# Substitutions in a minibinder against a Bacillales DUF4304 domain-containing protein

A helical tryptophan of the target, a DUF4304 domain-containing protein from Bacillales, lay against two helices of the 73-residue starting minibinder, in a site mixing aromatic and acidic side chains. All structures and binding outcomes were computational estimates, and none was measured.

Target sequence: MRWSKLKQMAEGLLCESLKGRVHYQAIIHRKSHDQTSSFRVTFDGKEIGWASDIPYAMELNRRSDDLRDERQLNPFPWHLHWRELELSEDYKAYHRAYEDTETEMIADEVFPAWDVKELLFDYVHMPFEEAIVHEHPFVRAISLFDRRFGKRRLAEIDSEKESGLVKAFYEIRIEADSKE

Starting binder: MSKKEKRKKFVKFFVWQVVGKGLNSYEKSPNNEKKRELAKKVISELLKEKQENPDDVEYILDLANKYVDEILQ

Modelled complex:
């Protein structure tokens, strides 16, 4: 799917108080010879959420290496053919450390644009009821801007038990609705 | 998990680990921009639609190994 179509579909789900005020943007850096994947959400021109692949890769590497040192893992088996890696206990241990780090980074709301763009695609195609309880905080956060999220249901959210993106987007939605 | 989903997870793992390691391992500033450009190239190739072809995985593994070798010189 082309980005322009995905953007149009996602912005088409916005509630009336946020239409034309919330934008999803994929950012391309032409000076680098390759397109750098970055993503942001803006509200009234201000950045309220973002994801970028290069800073993500650097942070993931730093955190996962610390975790692998803590676990005293053997060196990654760089010389194995890919078909042999699935059978290597050293590879499996490295991959578990990567997955544990990924989970921590999601909890800290540090995301790659790669994932966030895939999640946005999933969001526009999934049942709304799945979006509002989704395991990933980005999906839950953007679902709060959705016109299908009715005021009765929004009032049931205890915002003091929420944090990060979900709390911030909830506050934006509630304030925007209050001035309509 | 399907064979395609396993391969996608494996490729993502390699890209994030190899690219991040390369970017973090280099201390001298003159080459940081070139290493970031190389990392962007690897990421860009992974963002292309993947064919169900095992050669794509072997290509990315070879690229990742070469990138690591370059960084650890």
């Amino acid at each position: 799917m082309r980005w322009s179509k995905l953007k149009q579909m996602a912005e088409g789900l916005l509630c009336e108080s946020l239409k034309g005020r919330v934008h999803y943007q994929a950012i391309i850096h032409r000076k680098s010879h390759d397109q750098t994947s970055s993503f942001r959400v803006t509200f009234d021109g201000k950045e309220i959420g973002w994801a970028s692949d290069i800073p993500y890769a650097m942070e993931l590497n730093r955190r996962s290496d610390d975790l692998r040192d803590e676990r005293q893992l053997n060196p990654f088996p760089w010389h194995l053919h890919w078909r042999e890696l699935e059978l290597s206990e050293d590879y499996k241990a490295y991959h578990r450390a990567y997955e544990d780090t990924e989970t921590e980074m999601i909890a800290d709301e540090v995301f790659p644009a790669w994932d966030v763009k895939e999640l946005l695609f999933d969001y526009v195609h999934m049942p709304f009821e799945e979006a509002i309880v989704h395991e990933h905080p980005f999906v839950r956060a953007i679902s709060l801007f959705d016109r299908r999220f009715g005021k009765r249901r929004l009032a049931e959210i205890d915002s003091e038990k929420e944090s990060g993106l979900v709390k911030a987007f909830y506050e934006i939605r509630i304030e925007a609705d209050s001035k309509e | 998990m399907s064979k395609k989903e396993k391969r996608k997870k494996f490729v993502k793992f390699f890209v994030w680990q190899v690219v991040g390691k390369g970017l973090n391992s280099y201390e001298k500033s003159p080459n940081n921009e070139k290493k970031r450009e190389l990392a962007k190239k690897v990421i860009s190739e992974l963002l292309k639609e993947k064919q169900e072809n095992p050669d794509d995985v072997e290509y990315i593994l070879d690229l990742a190994n070469k990138y690591v070798d370059e960084i650890l010189q």

Each round modified the best design so far, termed the parent, which was retained unless a variant outperformed it.

## Round 1: L23->I/L46->E

Introduced into this binder, L23->I/L46->E was a predicted setback for binding. Binder L23, in helix 1, had rested against target I54 and M58, while L46, in helix 2, had no stable contact. The variant could not be placed reliably, so neither the altered branching nor the added charge could be singled out.

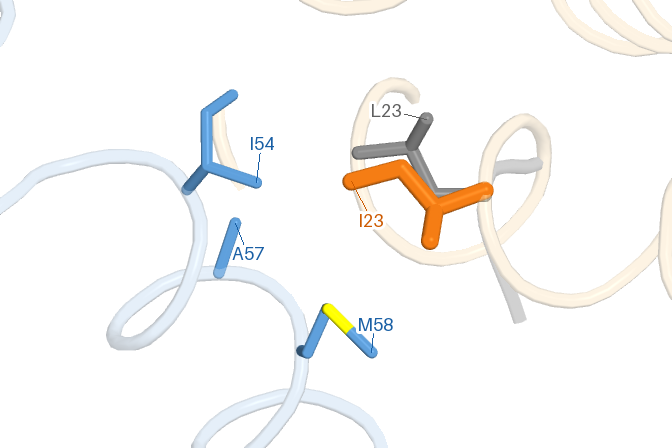
Binder L23->I beside target I54, A57 and M58, with the old side chain gray, the new one orange and target residues blue. In every panel, a dashed line is a polar contact in that particular model; the discussion ignores those that don't recur across predictions.

## Round 2: K8->E/E58->S

The K8->E/E58->S variant's predicted affinity seemed lower than the parent's. Binder K8, in helix 1, had paired with target E118, and E58, in helix 3, had touched target W82. Charge reversal and side-chain shortening may both have hurt, but the variant's position was uncertain.

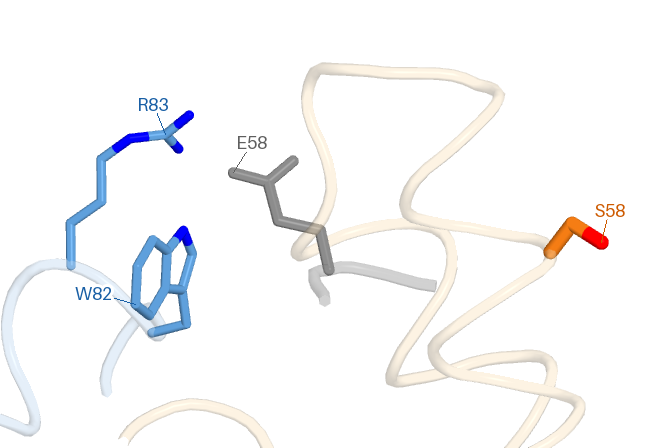
E58->S near target W82 and R83, with the variant overlaid on the earlier pose.

## Round 3: A39->L

The A39->L variant was expected to bind about as well as the parent and was not retained. In helix 2, alanine had grazed target I54, and leucine found no steady partner. The pose shifted, and new contacts with target W78, W114 and D53 apparently offset losses at S64, W78 and I54.

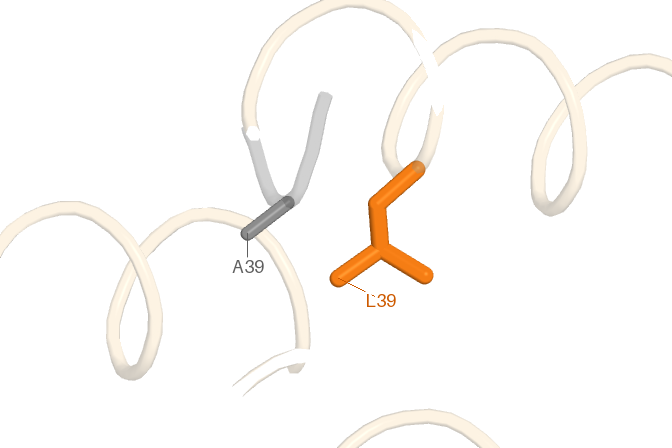
A39->L with the old binder overlaid on the new pose and no target residue near enough to draw.

## Round 4: F13->L/K21->H

The modelled interaction suffered with F13->L/K21->H. In helix 1, F13 had nestled among target F76, Y91, H95 and Y98, whereas K21 only brushed target N61, D65 and W78. No dependable pose emerged. Loss of the ring was a plausible cause, although it was not isolated.

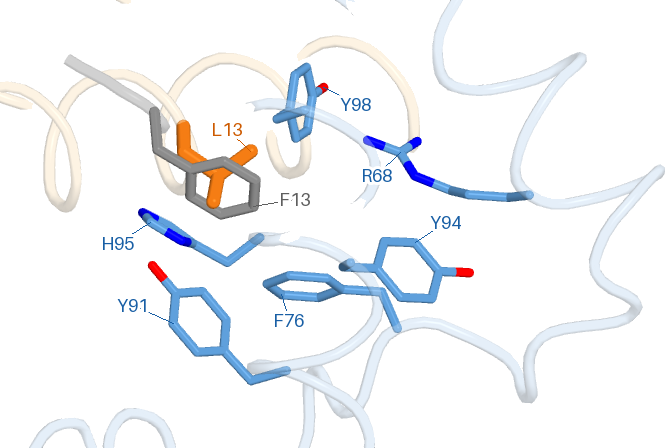
F13->L among target F76, Y91, Y94, H95 and Y98.

## Round 5: Q17->G/V68->I

With Q17->G/V68->I, the binder was predicted to bind worse. Binder Q17 had hydrogen-bonded to target S64 and R68 and touched Y98, while V68, in helix 3, lacked a regular partner. Glycine cannot make those side-chain bonds and tends to destabilize helices, which may explain why this double variant had no well-defined placement.

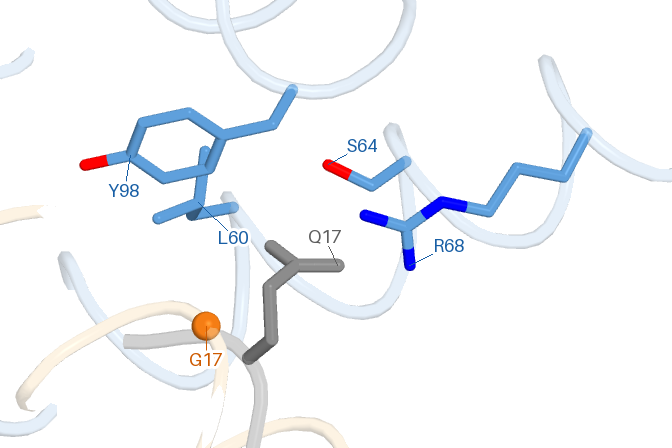
Q17->G near target L60, S64, R68 and Y98.

## Round 6: F13->S

On its own, F13->S was a computed setback for binding. Serine replaced the ring that had contacted target F76, Y91, H95 and Y98, and the complex again could not be modelled reliably. Together with the leucine variant, this suggested that the pocket needed a large aromatic side chain.

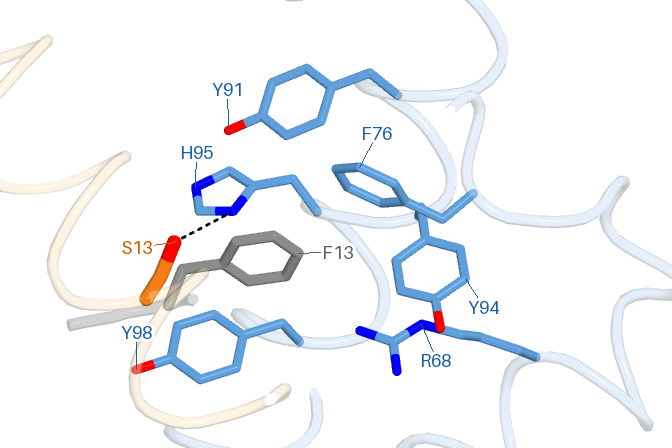
F13->S among target F76, Y91, Y94, H95 and Y98.

## Round 7: Q17->E/K50->R

Predicted affinity appeared higher for Q17->E/K50->R, which became the parent. Binder E17 exchanged glutamine's hydrogen bonds for a salt bridge with target R68, despite the like charge of target D65 nearby. In helix 2, K50 had lacked a steady contact, and R50 skimmed target L80, H81, W82 and L85. The new ion pair may have helped, but the substitutions came together and the pose also moved.

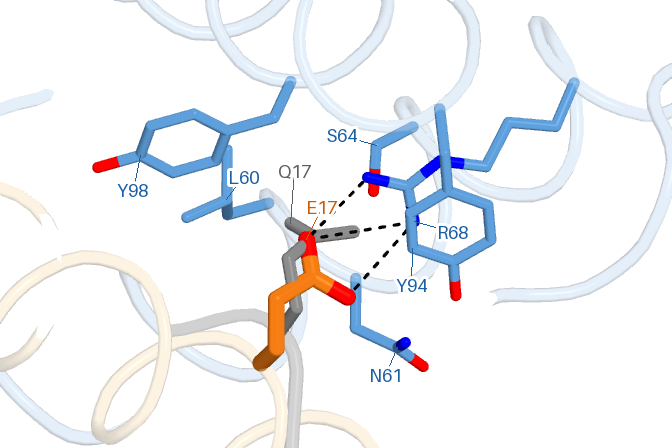
Q17->E near target N61, S64, R68 and Y98.

## Round 8: K21->F/Y67->H

The K21->F/Y67->H variant was expected to bind less tightly than the parent. Binder K21 had by now formed a salt bridge with target D65, whereas phenylalanine merely brushed target N61. In helix 3, Y67 had leaned on target W114, but the smaller histidine only grazed W114 and D53. Either loss could have mattered.

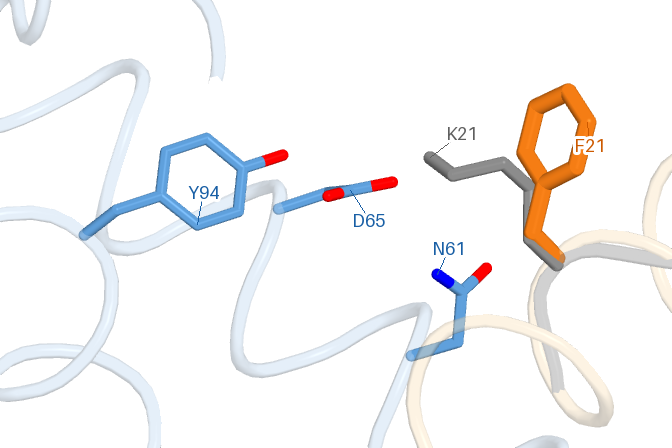
K21->F near target N61, D65 and Y94.

## Round 9: L72->P

The computed interaction benefited from L72->P, which was carried forward. Leucine, in the binder's C-terminal loop, had scarcely reached target I54, and proline made no lasting contact. In the shifted pose, binder K66 and Y67 met target S32 and Q35, and binder E70 hydrogen-bonded to target H29. The effect seemed indirect, perhaps through a stiffer backbone.

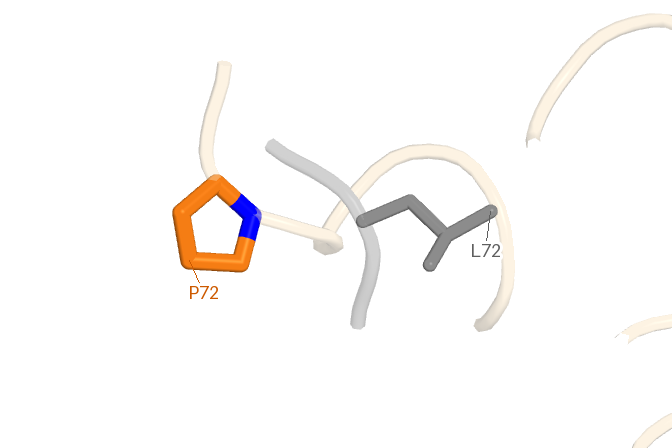
L72->P with the old binder overlaid on the new pose and no target residue near enough to draw.

## Round 10: L23->I/Y67->F

With L23->I/Y67->F, binding was predicted to be far worse. Binder I23 kept leucine's contact with target M58 and added I54. Binder Y67 had hydrogen-bonded to target D53 and touched Q35, S37 and W114, but phenylalanine kept none of these, and binder E70 lost its bond to target H29. The contacts implicated the missing hydroxyl, although both variants carrying I23 had also fared poorly.

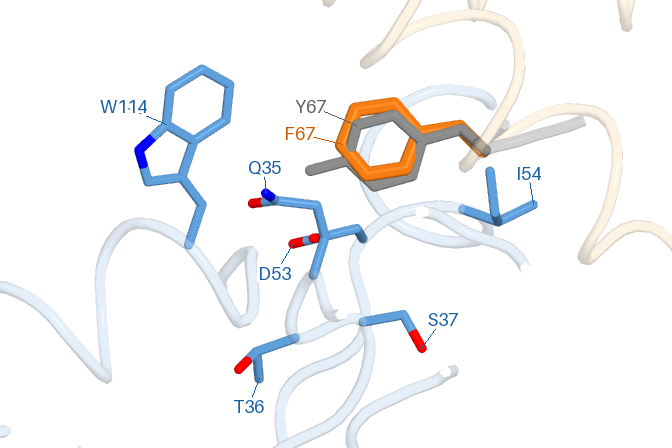
Y67->F near target Q35, S37, D53 and W114.

## Round 11: K21->S/E70->M

Introduced together, K21->S/E70->M lowered predicted binding. Serine gave up the salt bridge to target D65 and only grazed N61. In helix 3, E70 had hydrogen-bonded to target H29, Q35 and S37, whereas nonpolar methionine found no partner. The pose moved and binder Y67 lost its bond to target D53, so several polar losses probably contributed.

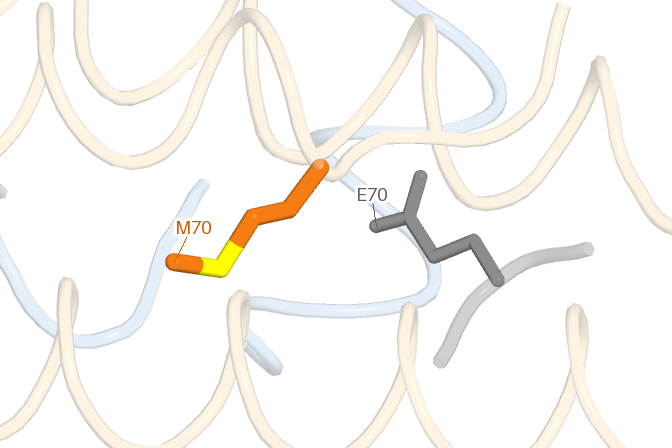
E70->M with the old binder overlaid on the new pose and no target residue near enough to draw.

## Round 12: F14->A

The F14->A variant showed higher computed affinity and became the parent. In helix 1, F14 had contacted target F76, W78 and L85, and alanine retained only W78. Binder F10 moved from target Y91 to F76, and binder K6 and R7 reached target E86 and W82, respectively, although binder L46 and Y67 lost tryptophan contacts. Removing bulk may have let helix 1 settle more favorably.

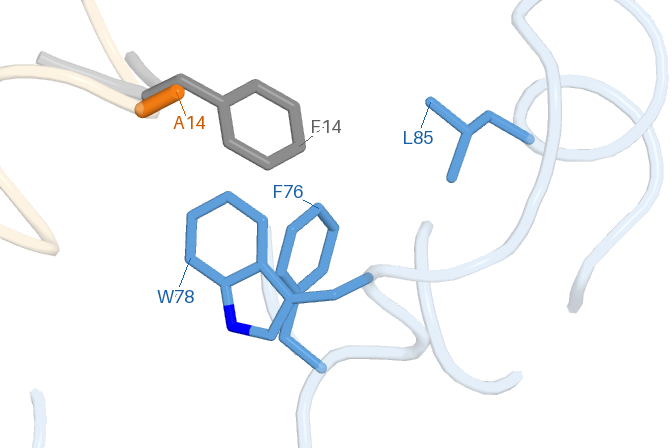
F14->A beside target F76, W78 and L85.

## Round 13: V57->D/N65->Q

The V57->D/N65->Q variant was expected to bind more tightly and replaced the parent. Neither helix 3 position had held a steady contact, and D57 gained none. The longer Q65 hydrogen-bonded to the backbone of target W78, L80 and W82 and lay against H81 and W82. As the pose shifted, binder R7 replaced K6 in pairing with target E86, and binder K9 paired with target E99. The contacts pointed to glutamine's reach, though it was not tested alone.

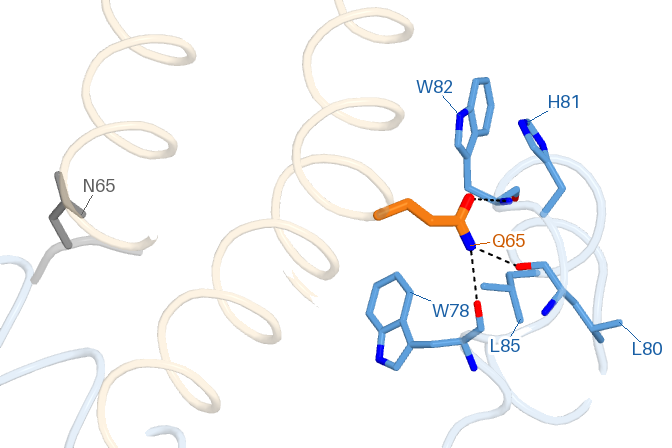
N65->Q near target W78, L80, H81 and W82, with the old binder overlaid on the new pose.

## Round 14: V19->M/E58->L

The modelled interaction suffered greatly with V19->M/E58->L. In helix 1, V19 had just reached target A57, while methionine contacted both A57 and D53. Binder L58 still touched target W82 but lost glutamate's salt bridge to R83, and binder R7 parted from target E86. Added nonpolar contact apparently failed to compensate for the lost ion pairs.

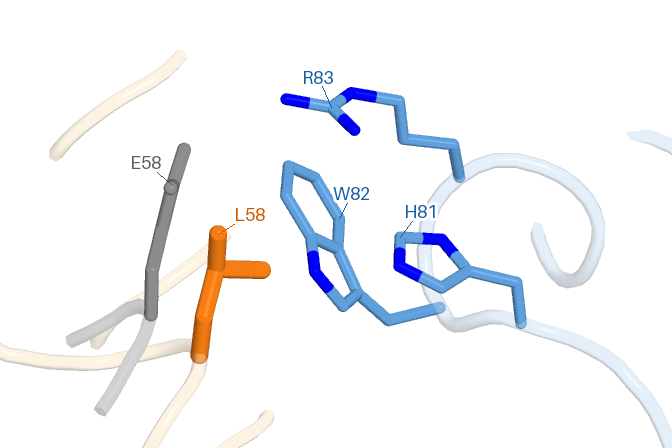
E58->L near target H81, W82 and R83.

## Round 15: F10->M/E58->Y

With F10->M/E58->Y, the binder was predicted to bind far worse. In helix 1, methionine kept F10's contacts with target L85, E86 and Y91 but not W82. Binder Y58 touched target W82 without pairing with R83, and binder R7 lost target W82 and E86. The shared loss of salt bridges with the preceding variant suggested that glutamate mattered at position 58, though it was never changed alone.

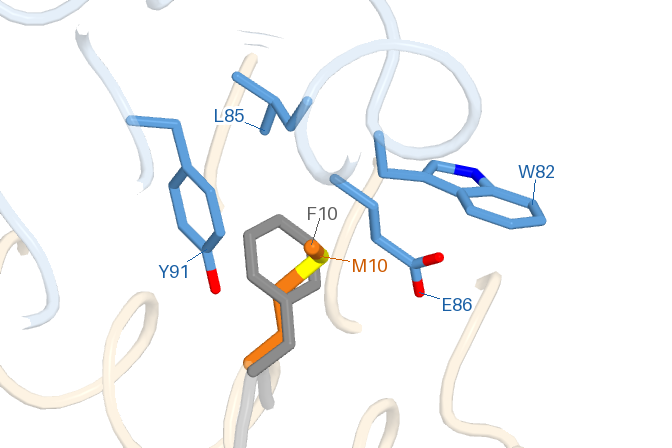
F10->M near target W82, L85, E86 and Y91.

## The final design and the target's preferences

The best design came from round 13 and carried F14->A/Q17->E/K50->R/V57->D/N65->Q/L72->P. Its interface was modelled with confidence, and its predicted binding far exceeded that of the start.

Final binder: MSKKEKRKKFVKFAVWEVVGKGLNSYEKSPNNEKKRELAKKVISELLKERQENPDDDEYILDLAQKYVDEIPQ

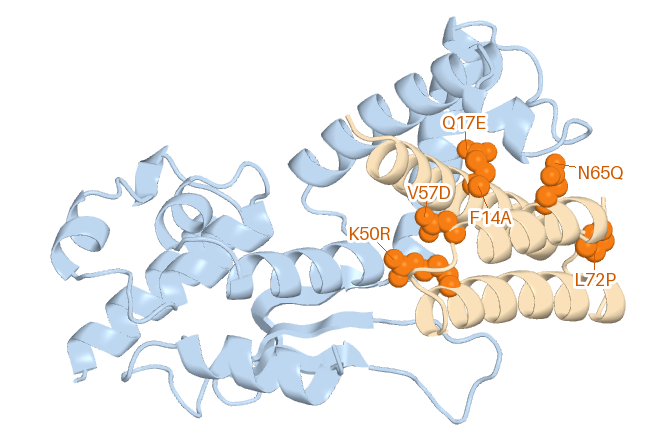
The final complex, with the target pale blue, the binder pale orange and side chains differing from the start as orange spheres.

The predictions favored an aromatic core on binder helix 1: F13 among target F76, Y91, Y94 and Y98, F10 against target W82, L85 and Y91, and the never-varied W16 between target Y56, L60, Y98 and W114. Beside this core, they favored a small residue at position 14. On helix 3, glutamine at 65 suited the backbone around target W78 to W82, and proline was preferred in the tail at 72.

Complementary charges surrounded the core. Binder E17 and E58 paired with target R68 and R83, while binder R7, K9, K12 and R50 met target E86, E99, E102/D115 and E118, respectively. The predictions disfavored shrinking F13 and, in paired substitutions, replacing L23 or E58. Variants replacing K21, Y67 or E70 also fared worse, although those residues had no steady contact in the final pose. Larger hydrophobic side chains brought no predicted gain where they displaced a salt bridge or hydrogen bond.